Mutating a nanobody against a YgiT-type zinc finger protein

The target was a YgiT-type zinc finger domain-containing protein from Viridibacillus, possibly just one domain of it. Its site centred on a helix, flanked by strand residues and the N-terminal loop.

Target sequence: MICGKCDCEKKPALVVQNFKLNGGELHIQNIPSSLCDCDVWIAPSIRMELQRYATENSHLQGIHNISFEEI

Starting nanobody (VHH): QVQLVESGGGMVQPGGSLRLSCAASGFTIEDYDTSWVRRAPGKGPEWVSTIDADGGRKDYADSVKGRFTISRDNAKNTLYLQMNSLKPEDTALYYCAKDPEEQDEDNIYWGQGTQVTVSS

The two are predicted to dock like this:
Amino acid sequence: MICGKCDCEKKPALVVQNFKLNGGELHIQNIPSSLCDCDVWIAPSIRMELQRYATENSHLQGIHNISFEEI
Amino acid sequence: QVQLVESGGGMVQPGGSLRLSCAASGFTIEDYDTSWVRRAPGKGPEWVSTIDADGGRKDYADSVKGRFTISRDNAKNTLYLQMNSLKPEDTALYYCAKDPEEQDEDNIYWGQGTQVTVSS
Repeated sequence: MICGKCDCEKKPALVVQNFKLNGGELHIQNIPSSLCDCDVWIAPSIRMELQRYATENSHLQGIHNISFEEI
Repeated sequence: QVQLVESGGGMVQPGGSLRLSCAASGFTIEDYDTSWVRRAPGKGPEWVSTIDADGGRKDYADSVKGRFTISRDNAKNTLYLQMNSLKPEDTALYYCAKDPEEQDEDNIYWGQGTQVTVSS
């Protein structure tokens, strides 16, 4: 729960990550994270899921919005 | 090229111990946050433990605190997971993972995994 960079308490939060694709963008919302004033931590298990989805959908064109729960 | 190779899995009885290894190549293990992630049968990936690049701070999922210890040997470029007091629910394929250098500019990498089976 304590940030290693600033010693602040990290709190649960939902964040957005945007991915550039081959001719498009993917905006994944509602990503579980731990957040403090100086850092955001997204667990490696969640990052593996995000990267899998972005890779599988690298061909999409235009802007696509999706919730983490739908990937 | 980045490679991660997990080993040390096997079958053990409840209460037993195993030590997993992750041989890293293509990057210097102490320069990145590195983690263990497991995938139980029929379930999605679950974070287990992380060791930070900066100062080597160690963090654990609540389900493994006090039983598992993450460590690294920088000279061998190898990550370890010491697993004690193993339970049937620890049965899973265990991966080691390398976090990206920057959140938005690089990929997370992981290996093929090593199977851990805890059963009578």

Residues are numbered sequentially along each chain, not by an antibody scheme. All structures and binding effects were predicted from computer models, not measured.

At the start, nanobody framework residues Val37, Pro45, Trp47 and Trp110 covered a target patch comprising Trp41, Ala43, Pro44, Ser45, Met48 and Glu49. CDR1 and CDR3 also met the helix, while CDR2 reached the N-terminal loop. Each nanobody mutant was compared with the reference, the best design up to that point.

The first mutant was Thr50Phe/Arg57Thr/Gln103Glu. In CDR2, Thr50 grazed target Trp41 and Pro44, and Arg57 lay against target Ile2, hydrogen-bonding to its backbone; Gln103 in CDR3 had no stable partner. The mutant scored far below the reference. Phe50 only brushed target Trp41, Thr57 and Glu103 made no lasting contact, and nanobody Ile108 lost its packing against target Gln51. Losing the arginine's bond may have contributed, though the three effects could not be separated.

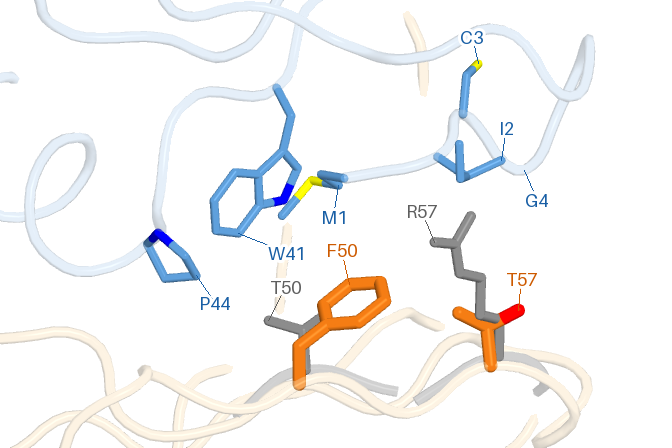
Arg57Thr and Thr50Phe near target Ile2, Trp41 and Pro44, with old side chains gray, new ones orange and target residues blue. Here and below, any dashes link polar atoms that lie close in one sampled model; the text goes by what most predictions agree on, which may be fewer bonds.

Thr50Leu changed only the threonine at the edge of target Trp41 and Pro44. It was predicted to weaken binding. Leucine settled against target Trp41, but nanobody Trp47 lost contact with target Ala43, suggesting that the extra bulk disturbed a neighbour.

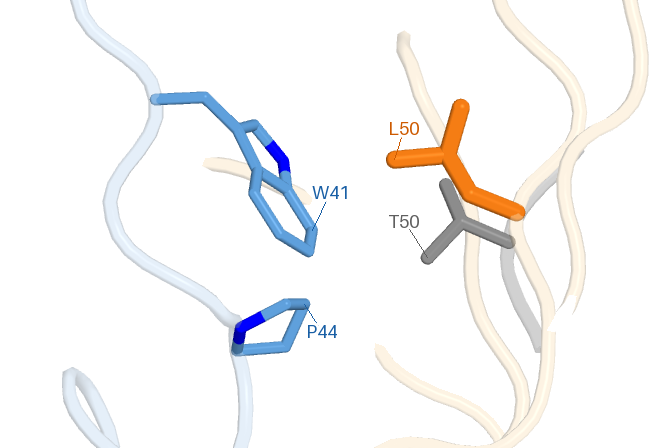
Thr50Leu beside target Trp41 and Pro44.

Thr50Val/Arg57Phe/Pro100Asp altered the same CDR2 pair and the CDR3 proline that rested on target Arg47. It underperformed badly in silico. Val50 had no stable contact, and Phe57 met target Gly4 but could not replace the arginine's hydrogen bond. Asp100 only skimmed target Arg47, whose new salt bridge with nanobody Asp99 evidently did not compensate.

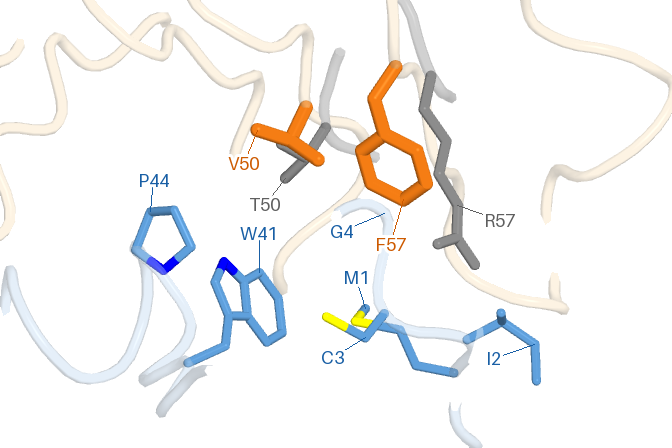
Arg57Phe and Thr50Val with target Ile2, Gly4, Trp41 and Pro44.

Arg57Asn replaced just the arginine bonded to target Ile2. By the model, this mutant was less likely to bind. Asn57 held no steady contact, probably because it was too short to reach the target backbone.

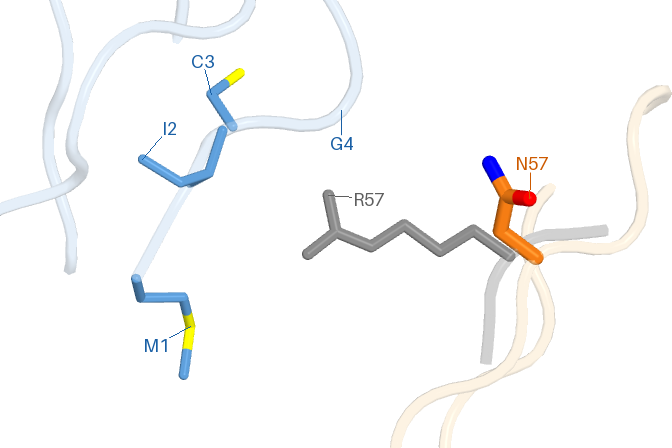
Arg57Asn by the target's Met1 to Gly4 loop.

Glu105Leu/Asp106Glu/Asn107Thr rewrote a CDR3 stretch whose only contact was a faint one between Asn107 and target Gln51. It outperformed the starting design in silico and became the reference. The Leu105 backbone hydrogen-bonded to target Gln17 and Arg47, while Glu106 lay against target Phe19 and bonded to the backbone of target Lys20. Thr107 still grazed target Gln51, against which nanobody Ile108 no longer packed. Engaging the target strand probably explained the gain, perhaps helped by glutamate's longer reach, but no single mutation could be credited.

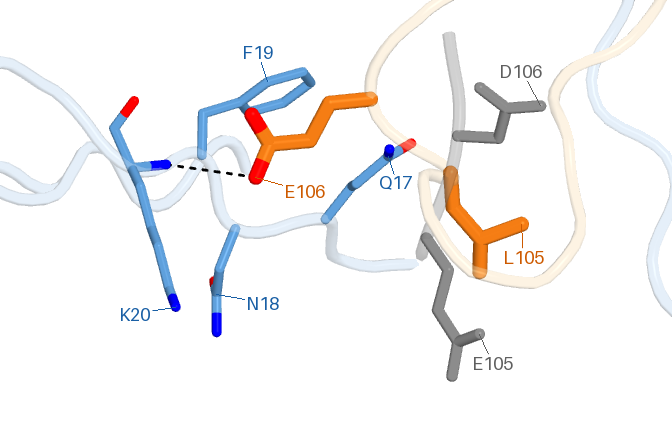
Asp106Glu and Glu105Leu along target Gln17 to Lys20, with the old binder laid onto the new pose.

Ile108Leu exchanged a CDR3 residue nestled among target Pro44, Arg47 and Met48, with its backbone bonded to target Gln51. Predicted binding was essentially unchanged, and Ile108 stayed. Leucine kept the same contacts, as might be expected of an equally large hydrophobic residue.

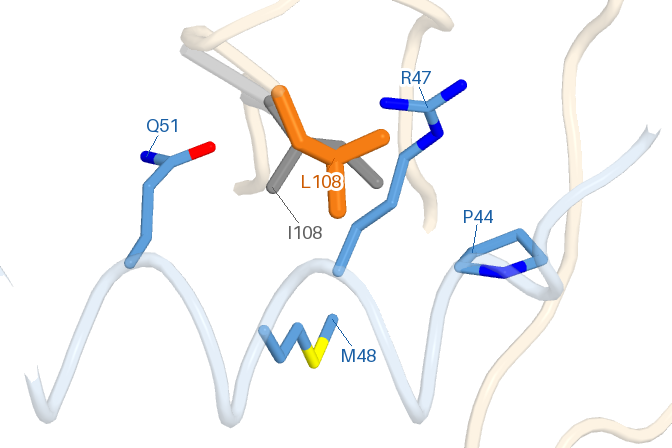
Ile108Leu among target Pro44, Arg47, Met48 and Gln51.

Ala97Gly removed a methyl group at the base of CDR3, where alanine lightly touched target Pro44. The mutant scored below the reference. Gly97 had no stable contact. Nanobody Trp110 gained contacts with target Pro44 and Gln51, but Leu105 lost its backbone bonds and replaced Glu106 against target Phe19. Glycine's flexibility may have unsettled the loop.

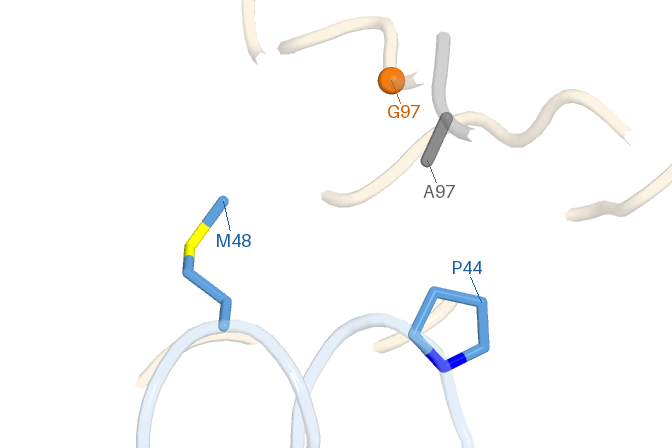
Ala97Gly near target Pro44 and Met48.

Ser35Asp put a charge in CDR1 where serine sat against target Pro44. The model predicted much weaker binding. Aspartate kept that contact, but nanobody Leu105 lost its backbone bonds. Burying a carboxylate against a nonpolar proline ring was probably costly.

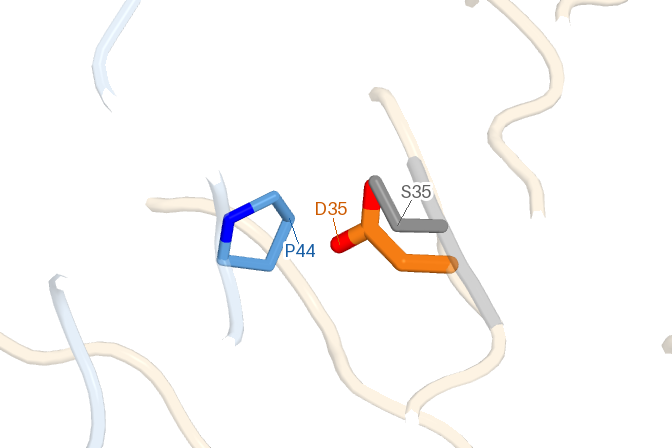
Ser35Asp next to target Pro44.

Asp52His changed a CDR2 residue in marginal contact with target Gly4. It was predicted to strengthen binding and was carried into the reference. His52 only brushed target Trp41, so the contacts did not explain the gain.

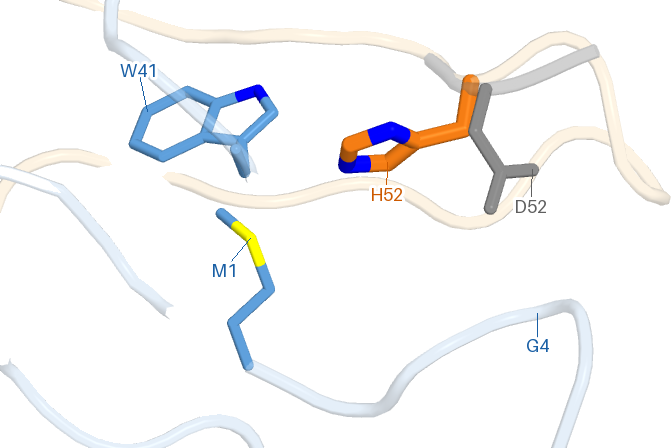
Asp52His with target Met1, Gly4 and Trp41.

Ala97Trp enlarged the alanine that now skimmed target Pro44 and Met48. This mutant fell far below the reference in the model's ranking. Tryptophan pressed against target Pro44, Arg47 and Met48, and new contacts appeared elsewhere. However, nanobody Leu105 traded its bonds to target Gln17 and Arg47 for one to target Thr55, and Glu106 left target Phe19. The large ring probably displaced CDR3.

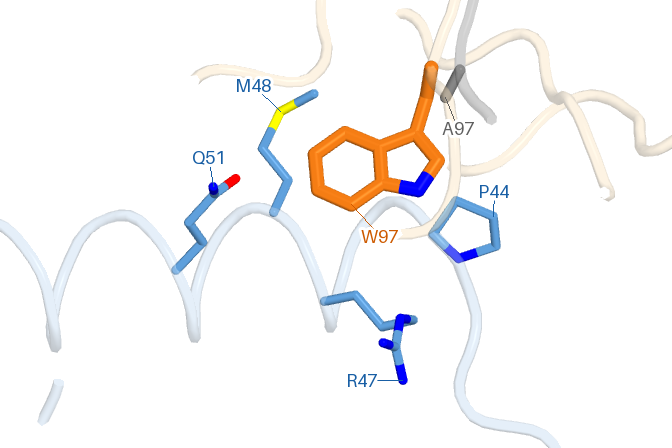
Ala97Trp with target Pro44, Arg47, Met48 and Gln51.

His52Thr/Arg57Ser/Pro100Gln replaced residues that met target Trp41, Ile2 and Arg47, respectively. By the model, binding became far less likely. The pose shifted, Thr52 and Ser57 had no stable partners, and Gln100 scarcely reached target Arg47. Nanobody Glu106 lost its hold on the strand, although Leu105 leaned on target Gln17 and Asp99 paired with target Arg47. Losses in both loops may have added up.

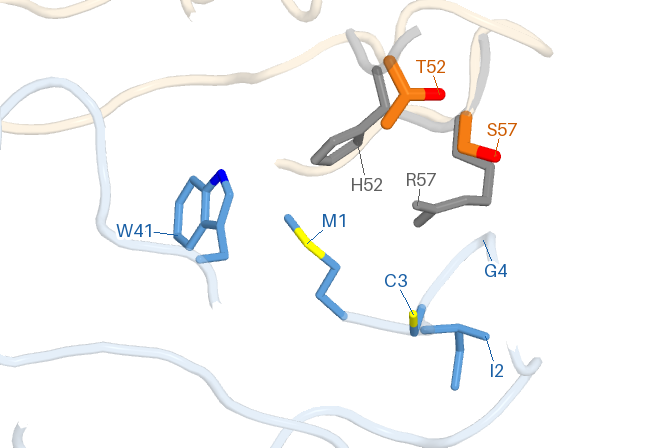
Arg57Ser and His52Thr near target Met1 to Gly4 and Trp41.

Pro100Gln alone replaced the proline lying against target Arg47. It underperformed in silico. Glutamine made only glancing contact there, and although the nanobody's Asp99 salt bridge appeared again, the bonds from Leu105 to target Gln17 and from Glu106 to target Lys20 vanished. Proline's rigidity may have held CDR3 toward the strand.

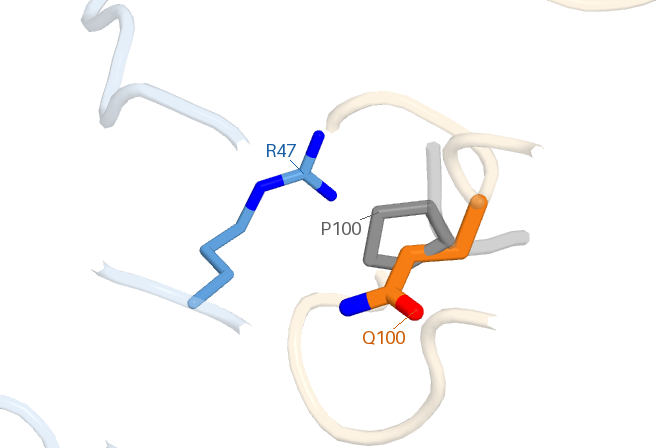
Pro100Gln beside target Arg47.

Ser35Pro/Asp59Leu/Leu105Asp changed the serine on target Pro44, a CDR2 aspartate on target Met1, and the leucine bonded to target Gln17 and Arg47. Predicted binding weakened sharply. Pro35 still met target Pro44, but Leu59 and Asp105 had no steady contacts, and nanobody Pro100 and Glu106 lost theirs. Disruption of CDR3 was a plausible cause, though no one mutation could be blamed.

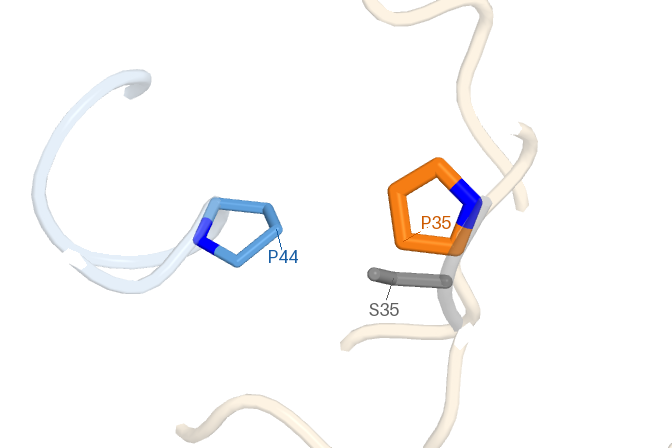
Ser35Pro next to target Pro44.

Ala97Ile placed a branched side chain where alanine grazed target Pro44 and Met48. It underperformed by a wide margin in silico. Isoleucine rested on target Met48, but nanobody Leu105 lost its backbone bonds and Glu106 left target Phe19. Glycine and tryptophan had brought the same losses, suggesting that alanine's size best supported the loop.

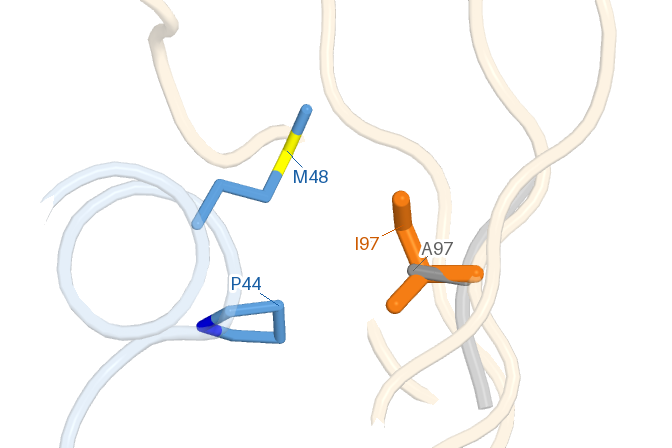
Ala97Ile near target Pro44 and Met48.

Ser35Met/Thr50Arg/Asp59Glu lengthened the serine on target Pro44, the threonine near target Trp41 and Pro44, and the aspartate on target Met1. It scored far below the reference. The model could not place this nanobody reliably, so its contacts were unknown and crowding around target Pro44 remained only a guess.

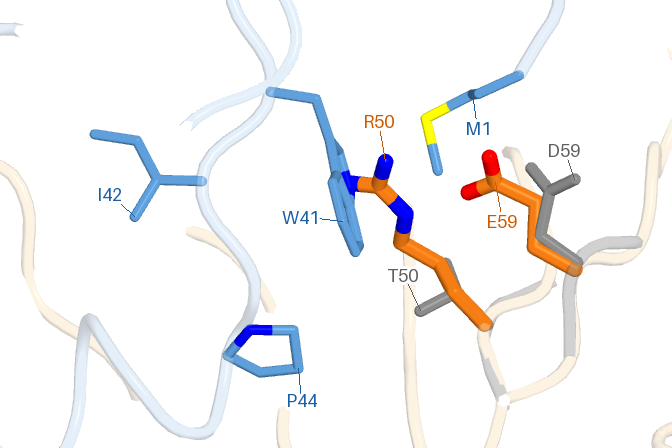
Asp59Glu and Thr50Arg near target Met1, Trp41 and Pro44, with the mutant laid onto the earlier design's pose.

Ser35Tyr/Asp54Asn/Leu105Ile altered the serine on target Pro44, a CDR2 aspartate against target Gly4, and the leucine bonded to target Gln17 and Arg47. The model judged it much less likely to bind. Tyr35 stayed on target Pro44, Asn54 had no stable partner, and Ile105 only skimmed target Arg47. Packing against target Met1, Phe19 and Ala43 was lost, while salt bridges formed with target Arg47 and Glu49. Tyrosine's bulk or isoleucine's branching may have disturbed the fit.

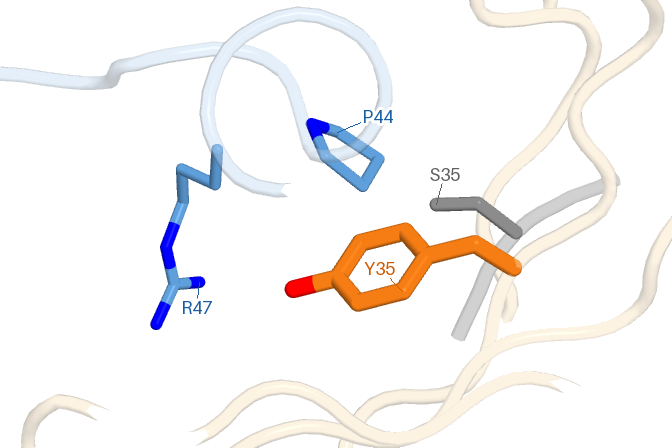
Ser35Tyr with target Pro44 and Arg47.

The best design overall carried Asp52His/Glu105Leu/Asp106Glu/Asn107Thr. It scored far above the starting nanobody, and its interface was predicted with confidence.

Final sequence: QVQLVESGGGMVQPGGSLRLSCAASGFTIEDYDTSWVRRAPGKGPEWVSTIHADGGRKDYADSVKGRFTISRDNAKNTLYLQMNSLKPEDTALYYCAKDPEEQDLETIYWGQGTQVTVSS

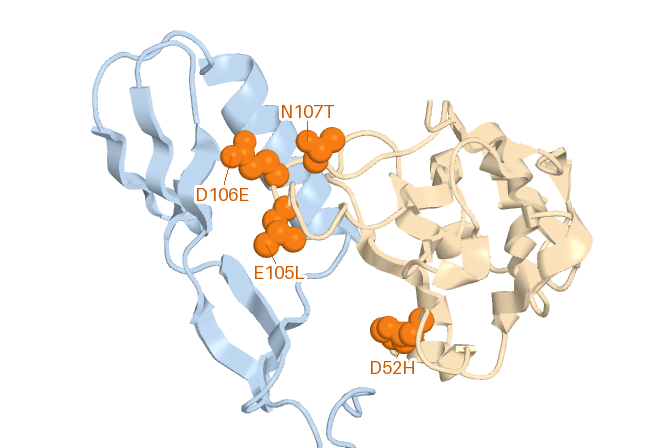
The final complex, with the target pale blue, the nanobody pale orange and side chains that differ from the start as orange spheres.

The predictions favored a binder that covered the target helix with a largely hydrophobic surface and added hydrogen bonds on either side. Nanobody Val37, Pro45, Trp47 and Trp110, which were never varied, formed that surface with an aliphatic residue at 108, either isoleucine or leucine. On one side, the long Arg57 reached the backbone of target Ile2, and histidine was preferred to aspartate at nanobody position 52. On the other, Leu105 and Glu106, introduced together with Thr107, engaged the target strand from Gln17 to Lys20, apparently supported by small Ala97 and rigid Pro100.

The predictions disfavored charge at nanobody position 35, added bulk at 50, a shorter residue at 57, and either glycine or a large residue at 97. Every mutant that replaced the small, polar Ser35 or Thr50 scored lower, though most carried other mutations too. Extra packing or a new salt bridge on the helix never made up, in the model, for a loosened hold on the target's strand or N-terminal loop.